# Editing a minibinder against a Bacteroidota response regulatory domain-containing protein

The target is a response regulatory domain-containing protein from Bacteroidota, or possibly one domain of it.

Target sequence: METIIVQDKDESILDVLTLALEQEGFEVISVNTCDEKKILELIDKQRPHAVMLDIRLSDQDCIEVCKMIKLKYPHLPVIALSCNSNVHEQYHEDGFDGYIQKPFDLDLLYKVIRKHISK

Starting minibinder: SPEIEEKVDEILEEFKYTEDQEALYQKAARVLTTKEGVDLLHKLMKEVVEEEAGEIDADKSLSKKEKNEEKDELHDAAQLFVRRNYLHPRALNQ

Predicted complex (target, then binder):
Amino acid sequence: METIIVQDKDESILDVLTLALEQEGFEVISVNTCDEKKILELIDKQRPHAVMLDIRLSDQDCIEVCKMIKLKYPHLPVIALSCNSNVHEQYHEDGFDGYIQKPFDLDLLYKVIRKHISK
Amino acid sequence: SPEIEEKVDEILEEFKYTEDQEALYQKAARVLTTKEGVDLLHKLMKEVVEEEAGEIDADKSLSKKEKNEEKDELHDAAQLFVRRNYLHPRALNQ
């Protein structure tokens, strides 16, 4: 069973993502803050197969957290969730391995995650 | 199909102005009973979000920070609405 850390400060979004990913057969660890120390500690303890970070237009703290994840765990996939229409061009420069633009359907969510975990 | 397109258009128009998301969700579940209808709703919701985001950007009464906050909220609302319709596909056939 693959394990995914999912971060989003909106609790309703977290609940929906958790339910959707669990229905696809993933174990989910949800976090509502983009706190570097907390997220790195969870990665070390839980050894997830992927991390999903929400990048908001109003708050981009998770970009720096992504960079620290890639420094410590260069092979761990980190996927951006973003409402930015330019995320398809920007995600790689911000350090992410992949991206999903909001709003997305379940087929896209599962496809992107499966692609990166299978590498 | 034109009939499915009309139903989706009505739901998207109500999404823009509704204060009762549960009632609209139940209406959508009764009307959009096929994968085609649900897929069309998701596709057109992206267009609605883009249009509404453009209106937020054009609003000169808002600061850059306020515009970014409103766009974040817009995308969250759209995501929650379309995911509610997908998470229980069997419910859409009631």

Every structure and binding outcome here comes from computation rather than experiment.

## Gln79→Leu

The binder's Gln79, on helix 4, rests against the target's Ile13, Pro103 and Phe104 and hydrogen-bonds to the Phe104 backbone. With leucine in its place, the mutant comes out ahead of the starting design in the prediction and becomes the baseline.

Leu79 gives up that bond and touches the target's Val16, Lys102 and Phe104, while the binder's His42 picks up a bond to the Phe104 backbone. This largely nonpolar patch probably suits a hydrocarbon side chain better than an amide, although shifts in neighboring contacts may contribute.

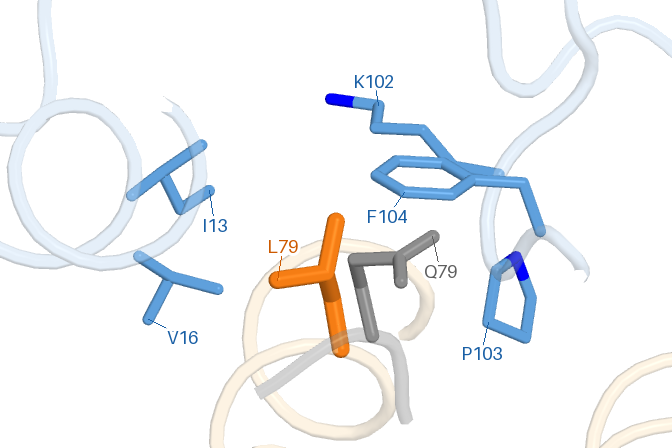
Gln79→Leu, with the old side chain in gray, the new one in orange, and the target's Ile13, Val16, Lys102, Pro103 and Phe104 in blue. Here and below, any dashes link polar atoms that lie close in one sampled model; only those that persist from model to model count as bonds in the text.

## Arg83→Leu

One turn along helix 4, the binder's Arg83 touches the target's Val16. Predicted affinity increases sharply when it becomes leucine, and the edit joins Leu79 in the baseline.

Leu83 keeps the Val16 contact and adds the target's Asp105 and Leu106. Arginine had no salt bridge to the target, so a compact, uncharged side chain likely fits better between these hydrophobic residues. Elsewhere, the binder's Lys35 gains a salt bridge to the target's Asp107, its Lys46 loses one to Asp105, and its His42 moves its backbone bond to Pro103.

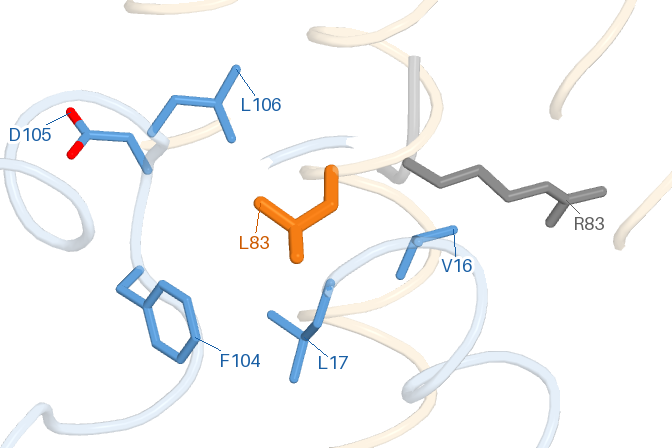
Arg83→Leu beside the target's Val16, Leu17, Phe104, Asp105 and Leu106.

## Leu87→Tyr

Another turn along, the binder's Leu87 meets Val16, Leu19 and Ala20 on a target helix. Tyrosine here is computed to be strongly unfavorable, so leucine stays.

Tyr87 reaches the target's Gln23 and Leu106 and hydrogen-bonds to the Ala20 backbone, but loses Val16. The longer, more polar side chain may sacrifice a close hydrophobic fit that its new contacts cannot replace.

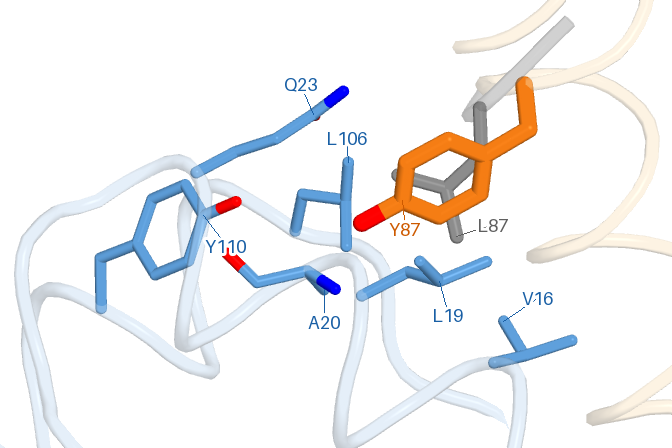
Leu87→Tyr with the target's Val16, Leu19, Ala20, Gln23, Leu106 and Tyr110.

## Leu83→Phe

The binder's Leu83 lies among the target's Val16, Asp105 and Leu106. Changing it to phenylalanine puts the mutant far behind the baseline in the prediction.

The ring retains those neighbors and also meets the target's Leu17, Ala20, Phe104 and Leu109. The contacts alone do not explain the loss. One possibility is that the rigid ring crowds a space that leucine fills comfortably.

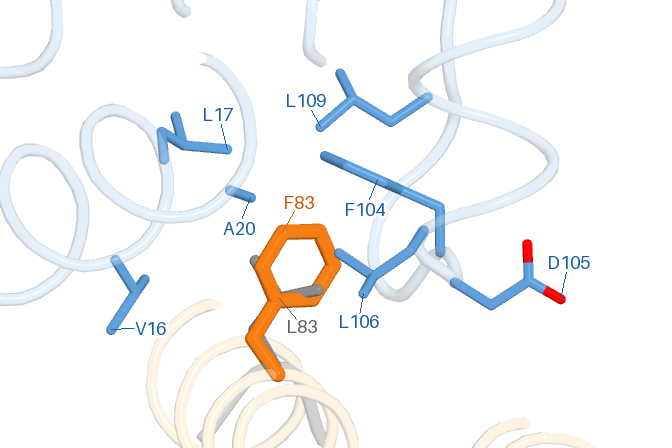
Leu83→Phe among the target's Val16, Leu17, Ala20, Phe104, Asp105, Leu106 and Leu109.

## Leu79→Tyr

In the baseline, the binder's Leu79 touches the target's Ile13, Lys102, Pro103 and Phe104. Substituting tyrosine is predicted to be very harmful, and the edit is dropped.

Tyr79 keeps all but Pro103. Nearby, the binder's His75 and Ala78 lose touch with the target's Lys102 and Pro103, respectively, which suggests that the bulky ring disturbs how helix 4 sits against that loop.

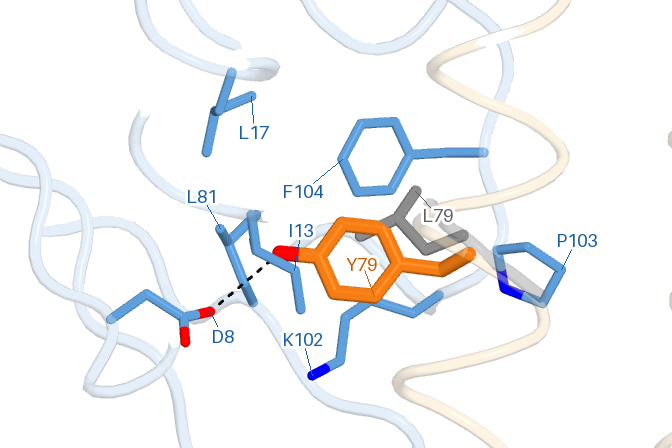
Leu79→Tyr with nearby target residues, including Ile13, Lys102, Pro103 and Phe104.

## Leu87→Gly

Glycine removes the side chain with which the binder's Leu87 covers the target's Val16, Leu19 and Ala20. Predicted affinity decreases steeply, leaving the baseline as it is.

Gly87 makes no lasting contact with the target. Lost hydrophobic packing is the likely cost, and glycine's flexibility may also weaken the helix. Taken with the tyrosine result, this points to a preference for a medium-sized nonpolar residue.

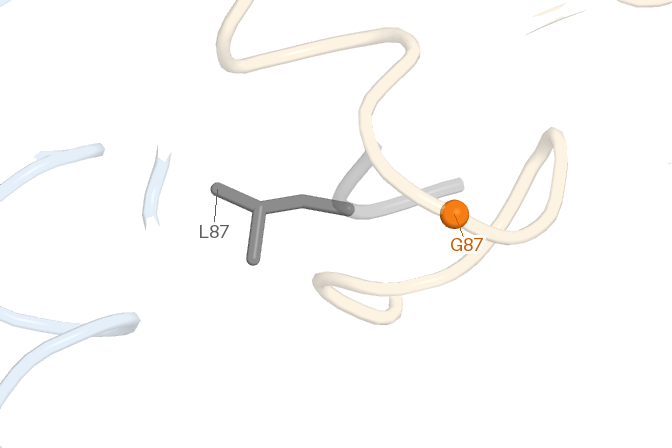
Leu87→Gly, with the old binder laid onto the new pose and no target residue close enough to draw.

## Lys71→Glu

Earlier in helix 4, the binder's Lys71 leans against Leu57 in a target loop. Reversing its charge with glutamate is predicted to be harmless but brings no clear gain, so lysine stays.

Glu71 still touches Leu57, probably through the hydrocarbon stretch that both side chains have. The binder's Asp72 gains a salt bridge to the target's Arg56, and its His75 a hydrogen bond to the target's Cys83 backbone, without an evident net benefit.

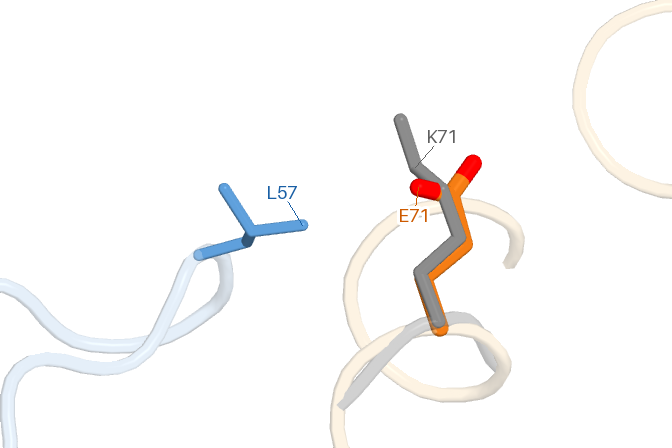
Lys71→Glu next to the target's Leu57.

## Ala78→Leu

The binder's Ala78 points its methyl group from helix 4 toward the target's Pro103. Enlarging it to leucine is computed to be highly unfavorable, and the baseline keeps alanine.

Leu78 touches the same proline and finds no new partner, while the binder's His75 loses contact with the target's Lys102. The helix may lie too close to this loop to accommodate the extra bulk.

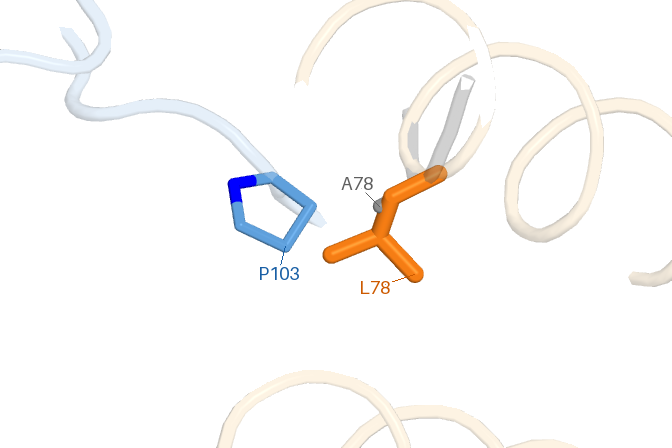
Ala78→Leu beside the target's Pro103.

## Ala78→Tyr

The same binder alanine, adjoining the target's Pro103, now becomes tyrosine. This mutant comes out behind the baseline in the prediction, though by less than the leucine version.

Tyr78 only grazes Pro103, and the binder's Lys46 loses its own contact with that proline. Both replacements are consistent with limited room, but the contacts do not explain why the larger one costs less.

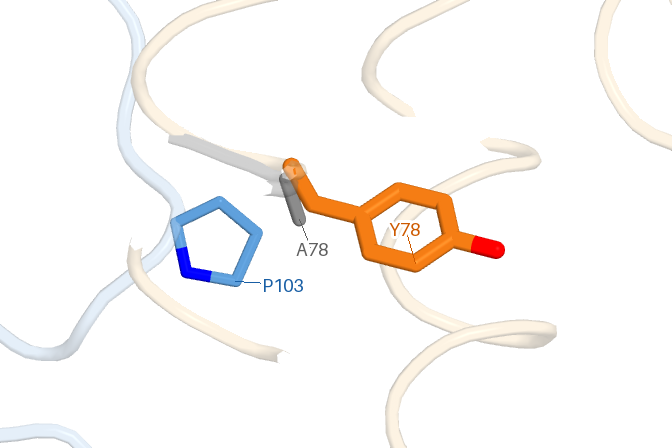
Ala78→Tyr beside the target's Pro103.

## His42→Asp

From helix 3, the binder's His42 hydrogen-bonds to the backbone of the target's Pro103 and lies against Phe104 and Asp105. With aspartate there, predicted affinity decreases greatly, so histidine is retained.

Asp42 loses those interactions and places a negative charge near the target's Asp105. A charged aspartate side chain cannot donate a hydrogen bond, so the edit probably both removes an anchor and adds repulsion.

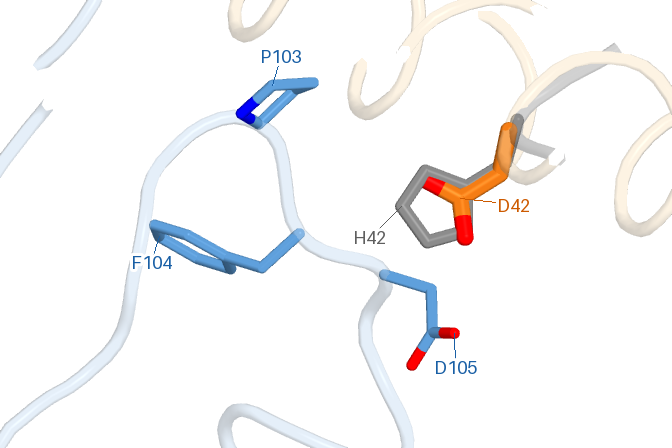
His42→Asp facing the target's Pro103, Phe104 and Asp105.

## Thr34→Ser

Thr34 sits in a binder loop and has no consistent contact with the target. Trimming it to serine leaves predicted affinity essentially unchanged, and the edit is not carried forward.

Ser34 has no regular target partner either, so the missing methyl group presumably matters little. The binder's Asp72 and His75 gain the same interactions seen with Lys71→Glu, again to no clear effect.

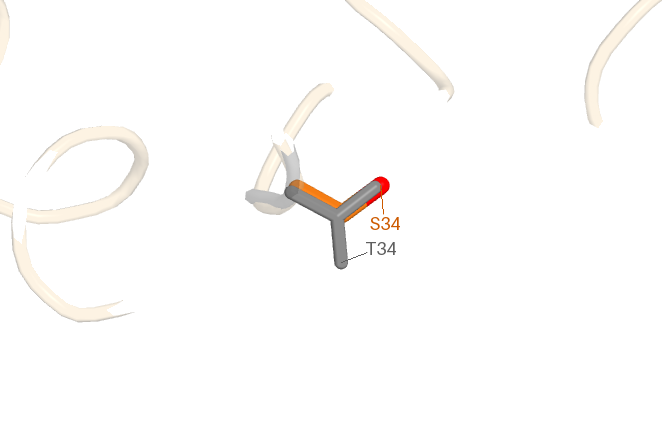
Thr34→Ser, with no target residue near enough to draw.

## Asp76→Leu

The binder's Asp76, on helix 4, forms salt bridges with the target's Arg56 and Lys102, touches Ile13, and sits near the negatively charged Asp8 and Asp10. Leucine here is predicted to be severely harmful and is set aside.

The mutant cannot be placed reliably on the target, so its new contacts are unknown. The salt bridges plausibly outweigh any repulsion from the nearby acids, and leucine would leave the target's positive side chains without this partner.

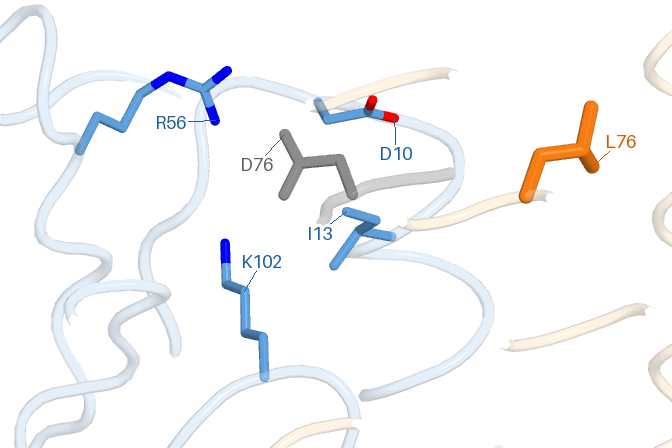
Asp76→Leu, with the mutant laid onto the earlier design's pose beside the target's Asp10, Ile13, Arg56 and Lys102.

## Leu80→Phe

On helix 4, the binder's Leu80 contacts the target's Ser12 and Val16. A phenylalanine mutant comes out about level in the prediction, and the baseline keeps leucine.

Phe80 touches the same residues. This position may be more open than position 83, giving a ring room without offering it anything extra.

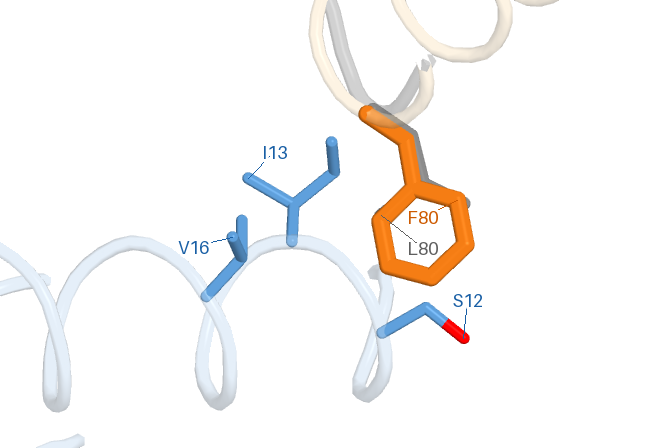
Leu80→Phe alongside the target's Ser12, Ile13 and Val16.

## Tyr86→Leu

The binder's Tyr86, late in helix 4, lies against the target's Asp105 and Leu106. Swapping it for leucine is computed to be unfavorable, so tyrosine remains.

Leu86 has the same partners, which leaves the reason uncertain. A broad aromatic ring may cover this surface more fully than a shorter, branched side chain.

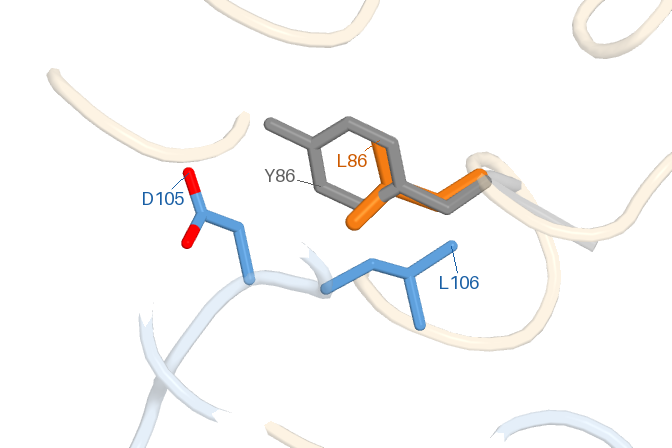
Tyr86→Leu against the target's Asp105 and Leu106.

## His75→Met

The binder's His75 reaches from helix 4 to the target's Cys83 and Lys102. Methionine is predicted to be harmless here, with no clear advantage, and is not adopted.

Met75 preserves both contacts. Filling the space may matter more at this position than histidine's particular chemistry.

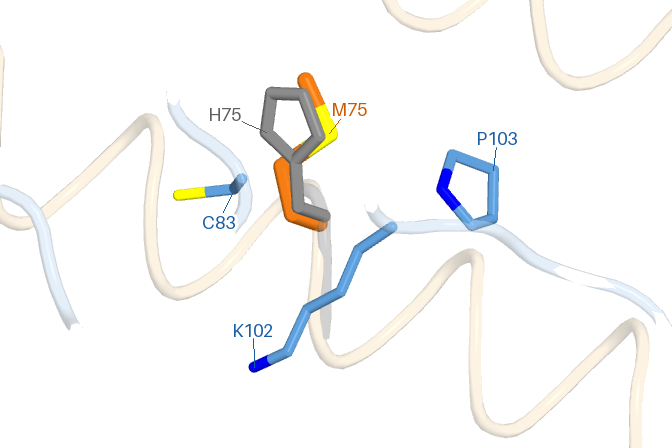
His75→Met near the target's Cys83, Lys102 and Pro103.

## Pro89→Val

Near the end of helix 4, the binder's Pro89 makes no persistent contact with the target. Replacing it with valine is predicted to be helpful, and the edit enters the baseline.

Val89 also lacks a regular target partner, but its neighbor Arg90 gains a salt bridge to the target's Glu24. Proline has no backbone amide hydrogen and can distort a helix, so removing it may position Arg90 better. The extra interactions of the binder's Asp72 and His75 also return, though their presence in neutral mutants makes them a weaker explanation.

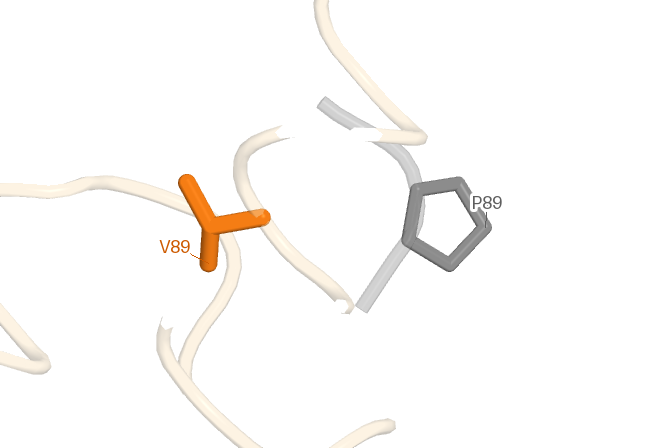
Pro89→Val, with the old binder laid onto the new pose and no target residue close enough to show.

## Gln79→Leu/Arg83→Leu/Pro89→Val

The best design overall combines these three edits. It comes out far ahead of the start in the prediction, and its interface is modelled with confidence.

Final sequence: SPEIEEKVDEILEEFKYTEDQEALYQKAARVLTTKEGVDLLHKLMKEVVEEEAGEIDADKSLSKKEKNEEKDELHDAALLFVLRNYLHVRALNQ

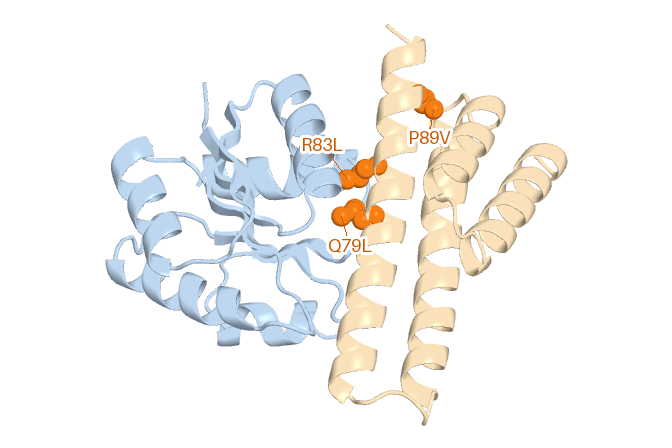
The whole final complex, with the target in pale blue, the binder in pale orange and the side chains of Gln79→Leu/Arg83→Leu/Pro89→Val as orange spheres.

## What this target wants from a binder

The predictions favor a helix that lays leucines at binder positions 79, 83 and 87 along the target's hydrophobic surface around Ile13, Val16, Ala20, Phe104 and Leu106. Fit appears to matter more than reach, since the aromatic residue tried at each position is strongly disfavored, as is glycine at 87. Beside this stripe, the binder does best with a small alanine at 78 and prefers tyrosine to leucine at 86.

The predictions also favor keeping polar anchors around the stripe. The binder's Asp76 pairs with the target's Arg56 and Lys102, and its His42 bonds to the target's Pro103 backbone. Leucine at 76 and aspartate at 42 are changes to avoid. Valine is preferred to proline at binder position 89, possibly because it helps Arg90 reach the target's Glu24. Binder positions 34, 71, 75 and 80 look more forgiving, although each was tried with only one alternative.